The starting design was a 64-residue minibinder with three helices, set against an ASCH domain-containing protein from Hyphomicrobiales.

Target sequence: MKALTIWQPWATLIMAGVKPYEFRGWPAPVAIRGQRIAIHAGTRPVKKAEIADLIIRLRSAEAWSTALKPEALAMLERWHSNPLALPLASILGTAVLGDPKRAFEIVAEFGARLNDSDRDEHSNWAWPLTDIVPLEPIQPAKGLQGFWDWRA

Starting binder sequence: RTLEEIYELAKKYFLAHFGEYVAVERGRNPADARATEEDFEKFASRMSEEDLEDFVGDFEGFEF

Co-folded model of the target and the binder:
Amino acid sequence: MKALTIWQPWATLIMAGVKPYEFRGWPAPVAIRGQRIAIHAGTRPVKKAEIADLIIRLRSAEAWSTALKPEALAMLERWHSNPLALPLASILGTAVLGDPKRAFEIVAEFGARLNDSDRDEHSNWAWPLTDIVPLEPIQPAKGLQGFWDWRA
Amino acid sequence: RTLEEIYELAKKYFLAHFGEYVAVERGRNPADARATEEDFEKFASRMSEEDLEDFVGDFEGFEF
Repeated sequence: MKALTIWQPWATLIMAGVKPYEFRGWPAPVAIRGQRIAIHAGTRPVKKAEIADLIIRLRSAEAWSTALKPEALAMLERWHSNPLALPLASILGTAVLGDPKRAFEIVAEFGARLNDSDRDEHSNWAWPLTDIVPLEPIQPAKGLQGFWDWRA
Repeated sequence: RTLEEIYELAKKYFLAHFGEYVAVERGRNPADARATEEDFEKFASRMSEEDLEDFVGDFEGFEF
């Protein structure tokens, strides 16, 4: 199974179902589309300032810029008070990686204004993550950058 | 890996995987889909070293 390494708090936000898309400047590899992947929390330490920025953005008129569902706010507030609750260097579970969409195709799902045309030229891509299956217990793994092979 | 090595890997993976993407983006016939080095240079022109590393990481384990 391919694993994808994602930094916290984003990896746990995916597993909670409040981050429905992973974003890249390119579409996902054709071979991984429609496949179940493992979600790996990276080794990078969680920064309280990054959590605080997301909280501020979710409370503002620019909440859409987070690409998070509103339910993420309460979760981030708890993690800001206790960042050690976010696991590092671990497989958290699995998800299905769907067909890539252009970011402008999904912006309305997050309450964005219709007239945000400058983004179309920078080709941000949204990789849908669906059918979330948590792993209990989570499994320690150091991981690699990008896609890597987990479990034969 | 050096930046030069990462750039050449990114070019290799782009040329292998992105012909149809380039054809659609440039209004070319998808049946004639072939990415060129010029197409890659435009694609990569705004990418940082970190962006190139991420791109390489996303494609490195897949056949082309």

The binder gathered around a target loop, where F18, F43, M47, D54, F55, D58 and F59 all met the target's W26. On helix 1, Y21 lay against target P27 and W125, and E25 formed a salt bridge with target R102. On helix 3, D58 paired with target R24, and G57 made a backbone hydrogen bond with target F147. In the tail, F62 rested among target K2, P29, A31, I32 and F147.

Every structure and binding outcome here came from computation, not measurement.

## Variant 1: helices 1 and 3

Against the target, E25F/D51E made for a far worse predicted binder. No reliable pose emerged. Phenylalanine could not keep E25's salt bridge with target R102, a plausible cost, though lengthening D51 at the edge of target W26 may also have mattered.

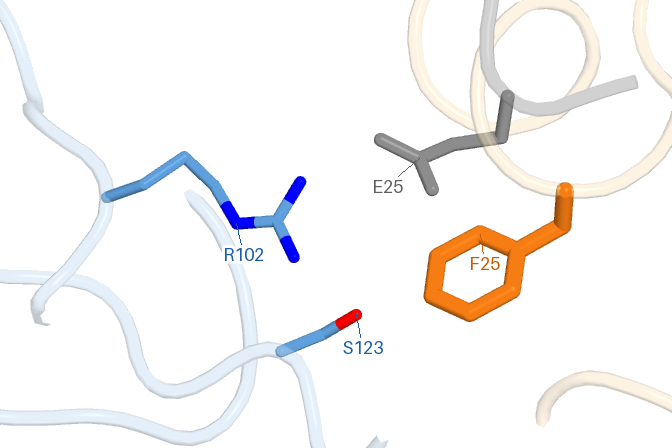
E25F laid onto the earlier pose near target R102 and S123, with the old side chain gray, the new one orange and target residues blue. Here and below, any dashes link polar atoms that lie close in one sampled model; the text goes by what most predictions agree on, which may be fewer bonds.

## Variant 2: along helix 3

Predicted binding under D54Q/G57A was greatly improved. Q54 kept the aspartate's contact with target W26 and hydrogen bond to target Q145, and now also packed against target R24 and Q145. A57 added a methyl group against Q145 while retaining the backbone bond to target F147. Closer packing and alanine's preference for helices may both have helped. The pair became the running best.

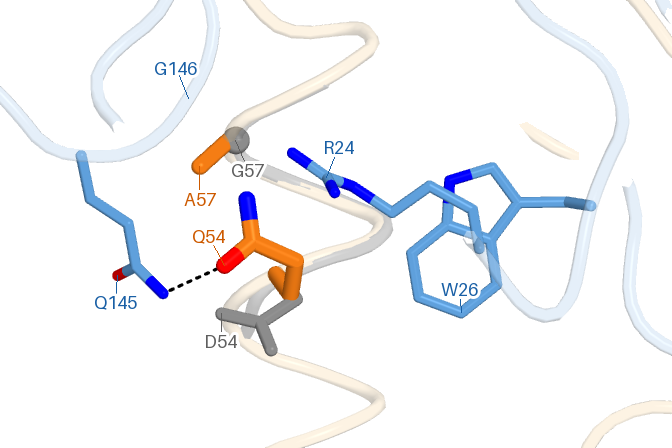
D54Q/G57A with target R24, W26, Q145 and G146.

## Variant 3: two aromatics and two glutamates

Compared with the running best, Y21F/E50V/E53I/F59L was predicted to bind far more weakly. F21 kept the tyrosine's contacts, and positions 50 and 53 stayed peripheral. L59 still touched target P29 but no longer W26. The binder also lost A57's backbone bond to target F147 and D58's packing on target R24 and W127, suggesting that helix 3 sat less snugly.

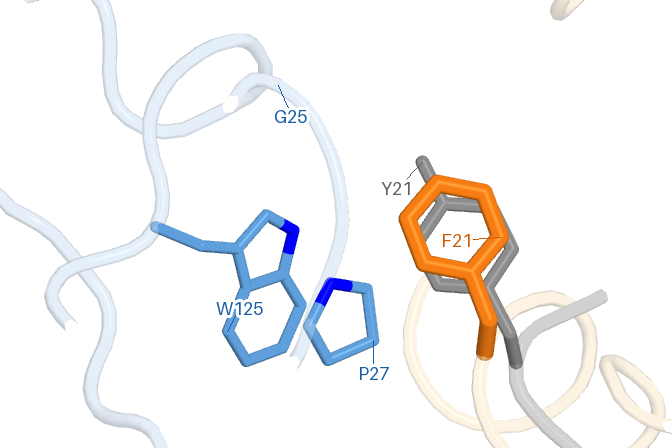
Y21F with target G25, P27 and W125.

## Variant 4: a shorter acid

E50D made for an essentially unchanged binder in the prediction. Neither acid made steady contact with the target from this spot on helix 3, and the running best stayed as it was.

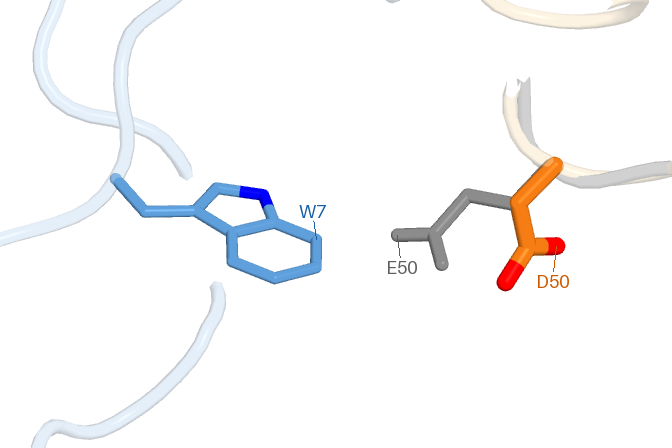
E50D with target W7.

## Variant 5: a ring on helix 3

Modelled binding under A57F was impaired. The ring still touched target Q145, but the backbone bond to target F147 disappeared, as did Q54's hydrogen bond to Q145. Position 57 apparently had room for a methyl group, whereas a ring disturbed the surrounding polar contacts.

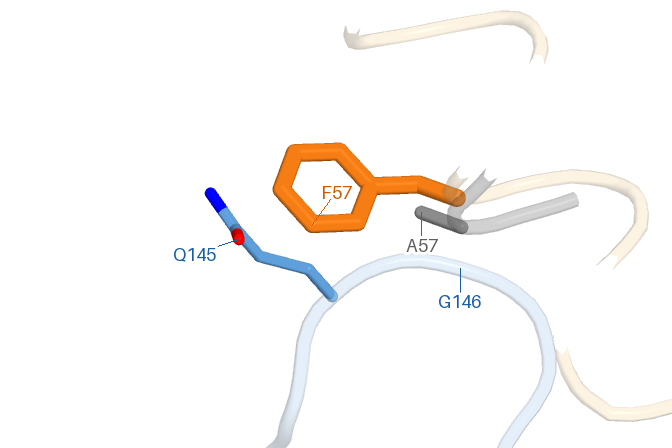
A57F with target Q145 and G146.

## Variant 6: neighboring helical turns

Against the running best, D51Y/F55L was computed to bind more weakly. Y51 packed on target W26 and hydrogen-bonded to the backbone of target G25 and H122, while L55 still touched W26. Binder E20 and V24 gained contacts too, but F18 left target P27, Y21 left target W125 and M47 left W26. The new contacts seem not to have paid for those they displaced.

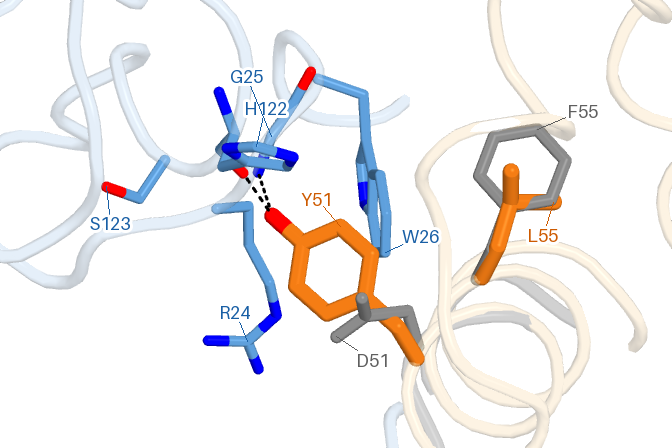
D51Y/F55L with target R24, G25, W26, H122 and S123.

## Variant 7: adjacent positions on helix 3

Q54I/F55W made for a much worse predicted binder, with no dependable pose. Isoleucine could not supply Q54's hydrogen bond to target Q145, and tryptophan may have been too bulky for F55's place against target W26. Either could explain the drop.

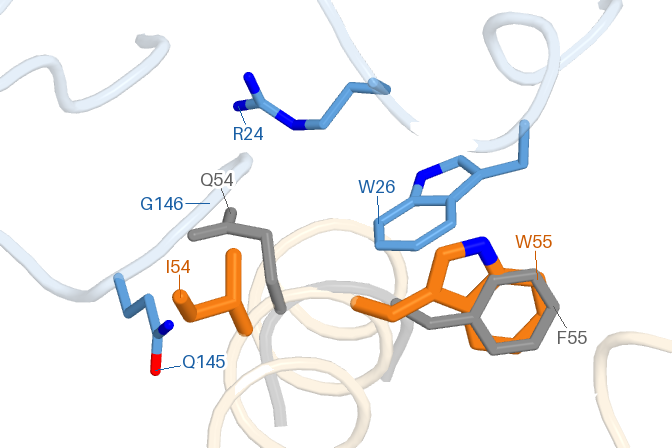
Q54I/F55W laid onto the earlier pose, with target R24, W26, Q145 and G146.

## Variant 8: helix 1 and the tail

Predicted binding under F18L/V24A/G61Q/E63S was improved. L18 kept target P27 but gave up W26, while A24 touched target W125, which valine had not steadily done. Q61 brushed target K2, F147, W148 and D149, where glycine had only grazed K2, and S63 remained uninvolved. Binder E20 gained a salt bridge with target R33, though D58 lost its packing on target R24.

Smaller side chains may have let helix 1 settle differently, but no mutation could be credited alone. All four entered the running best.

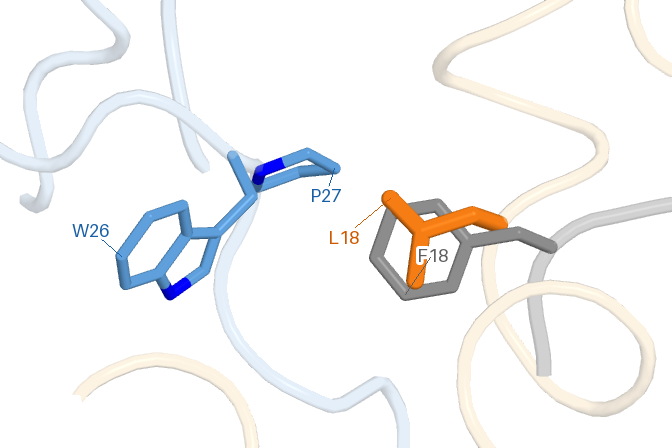
F18L with target W26 and P27.

## Variant 9: across the interface

Next to the new running best, A24E/Q54F/D58Y/F62Y was expected to bind far more weakly. The model could not place it convincingly. The mutations removed the groups behind D58's salt bridge with target R24 and Q54's hydrogen bond to target Q145. They also added a charge where A24 had met target W125 and a hydroxyl in F62's largely nonpolar site, so there were several possible causes.

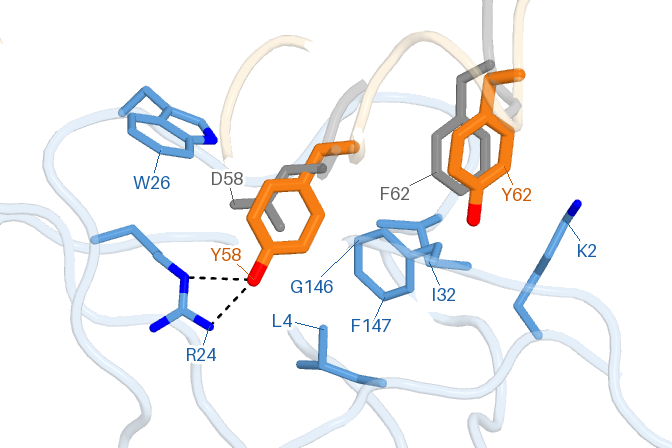
D58Y/F62Y with target K2, L4, R24, W26, I32, G146 and F147.

## Variant 10: helix 3 and the tail

Q54D/V56I/A57R/Q61F made for a far worse binder in the model. The pose shifted: D54 lay against target G25 instead of W26 and Q145, R57 found no steady partner, and F61 met target W7. I56, like valine, made no lasting contact, and D58 left target W127. Aspartate at 54 had suited the starting pose, so it seemed unlikely to explain the shift alone. A long arginine replacing A57 was a plausible contributor.

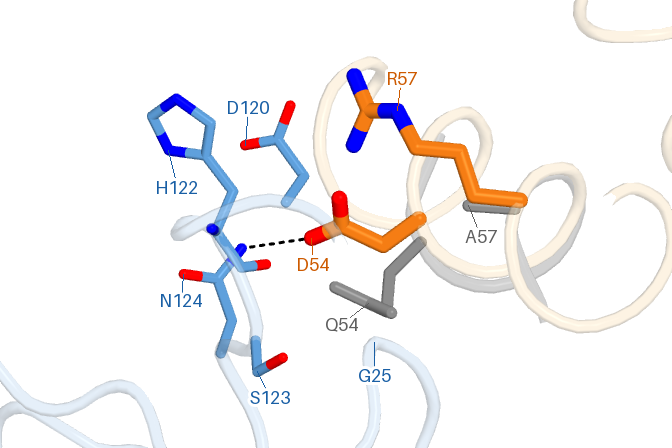
Q54D/A57R, with the old binder laid onto the new pose near target G25, D120, H122, S123 and N124.

## Variant 11: a glycine in helix 1

Predicted binding under G19R was preserved. Neither residue engaged the target steadily, which probably explained why so large a change mattered so little. The running best kept glycine.

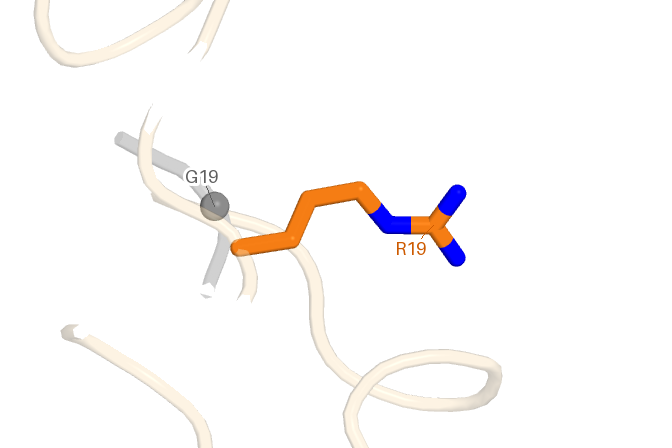
G19R, with no target residue close enough to be drawn.

## Variant 12: from helix 2 to the tail

Set against the running best, F43A/D51I/E53K/F62Y was predicted to bind far more weakly. No credible pose was found. Alanine removed the ring that helix 2 had placed against target W26, and tyrosine again brought a hydroxyl toward the nonpolar patch around target P29 and I32. D51 and E53 had only skimmed the target, making the aromatic changes the likelier causes.

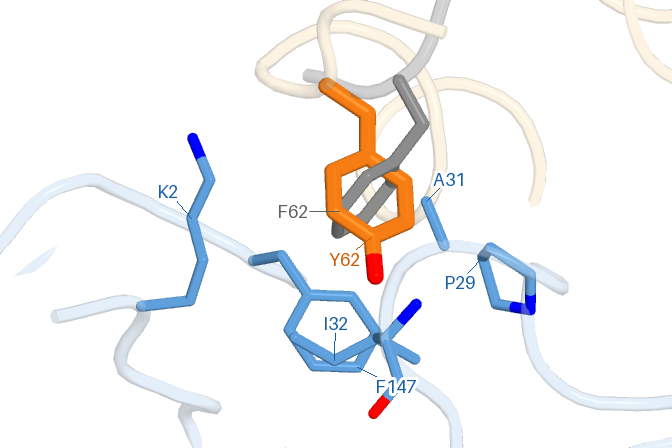
F62Y laid onto the earlier pose, with target K2, P29, A31, I32 and F147.

## Variant 13: around the end of helix 3

F59M/Q61G made for a worse predicted binder. M59 still touched target W26 and P29. G61 exchanged glutamine's light contacts for a backbone hydrogen bond to target K2, and D58 lost its packing on target W127. These modest changes did not reveal which mutation was responsible.

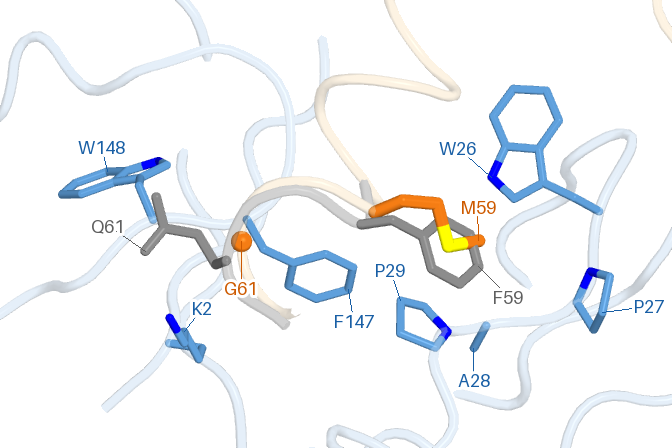
F59M/Q61G with target K2, W26, P27, A28, P29, F147 and W148.

## Variant 14: methionine alone

Computed binding under F59M by itself was impaired. Here methionine touched target P29 but not W26, and Q61's new packing on target F147 did not compensate. Since methionine had also fared worse when it did reach W26, the broad, rigid ring of phenylalanine probably fitted this site better than a flexible chain.

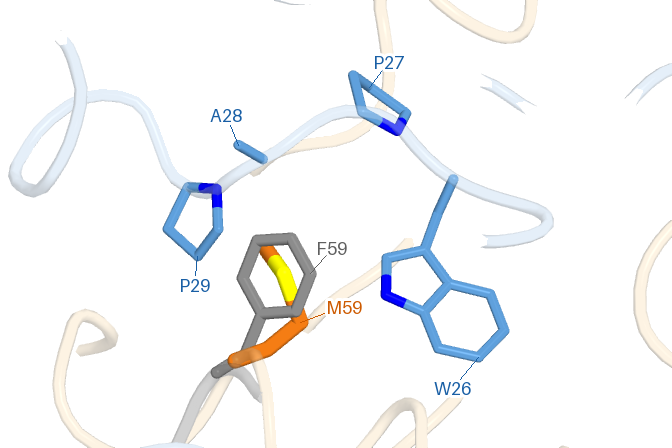
F59M with target W26, P27, A28 and P29.

## Variant 15: the loop before helix 3

Relative to the running best, M47R was predicted to bind more tightly. Methionine had packed on target W26, whereas arginine hydrogen-bonded to the backbone of target G25. A long donor side chain is well suited to reaching a loop's carbonyl oxygen, and that bond likely outweighed the lost packing. M47R joined the running best.

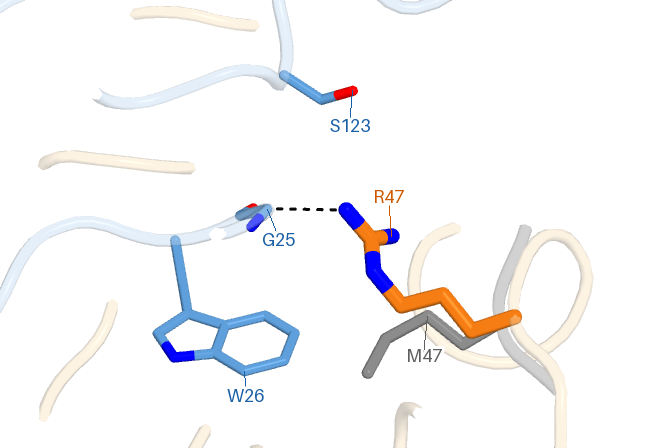
M47R with target G25, W26 and S123.

## Variant 16: two branched side chains

F43I/F59V made for a far worse predicted binder, without a trustworthy pose. Both phenylalanines had packed on target W26, and F59 on target P29 as well. The smaller, branched replacements probably could not fill the same space.

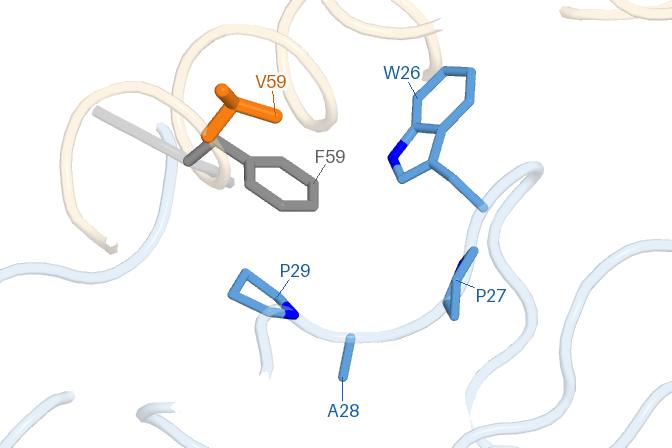
F59V with target W26, P27, A28 and P29.

## Variant 17: the periphery

Modelled binding under L3V/E53A was about the same. Position 3 on helix 1 had no steady target contact, and position 53 only grazed target Q145 with either side chain. Neither mutation was carried forward.

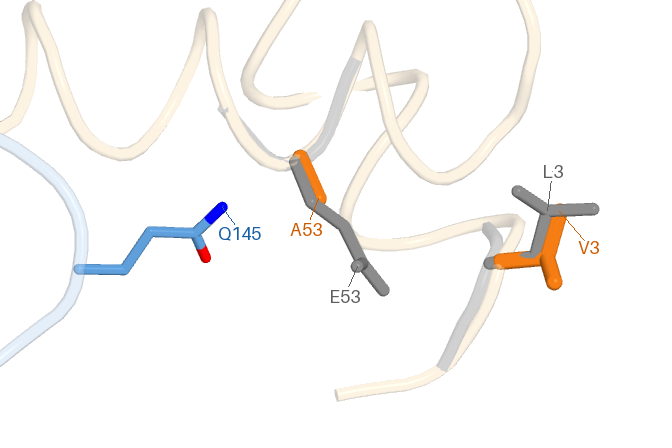
L3V/E53A with target Q145.

## Variant 18: lysines, valine and proline

Against the running best, E20K/A24K/F55V/A57P was expected to bind far more weakly. It yielded no reliable pose. K20 reversed the charge that had paired with target R33, K24 put a long side chain beside target W125, and V55 removed a ring from target W26. Proline lacks an amide hydrogen and could have distorted helix 3 where A57 bonded to target F147. Their separate effects remained unknown.

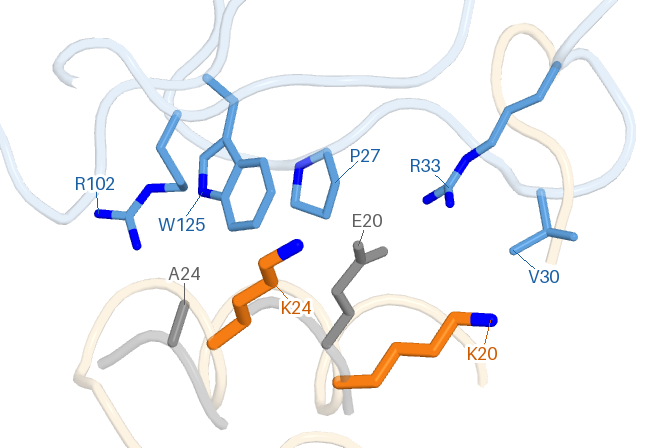
E20K/A24K laid onto the earlier pose, with target P27, V30, R33, R102 and W125.

## The resulting design

The overall best was variant 15, carrying F18L/V24A/M47R/D54Q/G57A/G61Q/E63S. It had a confidently modelled interface and was predicted to bind far better than the start.

Final binder sequence: RTLEEIYELAKKYFLAHLGEYVAAERGRNPADARATEEDFEKFASRRSEEDLEQFVADFEQFSF

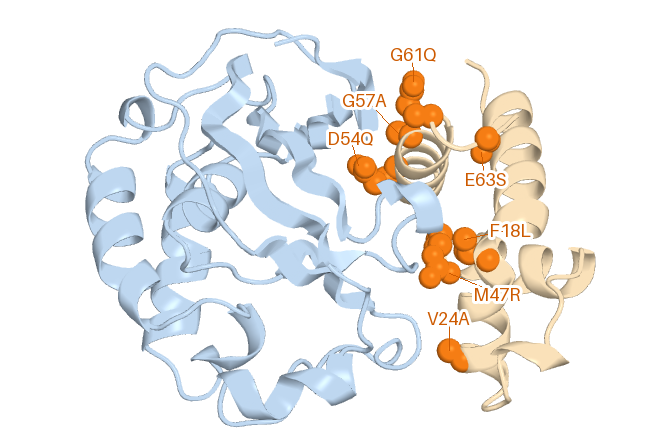
The final complex, with the target pale blue, the binder pale orange and side chains that differ from the start as orange spheres.

## What this target wants

The predictions favored phenylalanines around target W26 at binder positions 43, 55 and 59, with the clearest evidence at 59. They also favored keeping F62 in the patch formed by target P29, A31, I32 and F147, although it was only ever changed alongside other residues.

Polar contacts surrounded this packing. The preferred binder had R47 bonded to the target's G25 backbone, Q54 to target Q145, D58 to target R24 and W26, and Q61 to target K2. A small alanine at 57 accommodated the backbone bond to target F147. On helix 1, E20 paired with target R33, while Y21 and A24 lay against target W125.

The predictions argued against bulk at 57 and against shrinking the aromatic cluster. Combinations that removed the acids at 20, 25 or 58, or placed tyrosine at 62, also fared poorly. The mutations tried at binder positions 3, 19, 50 and 53 offered no predicted gain.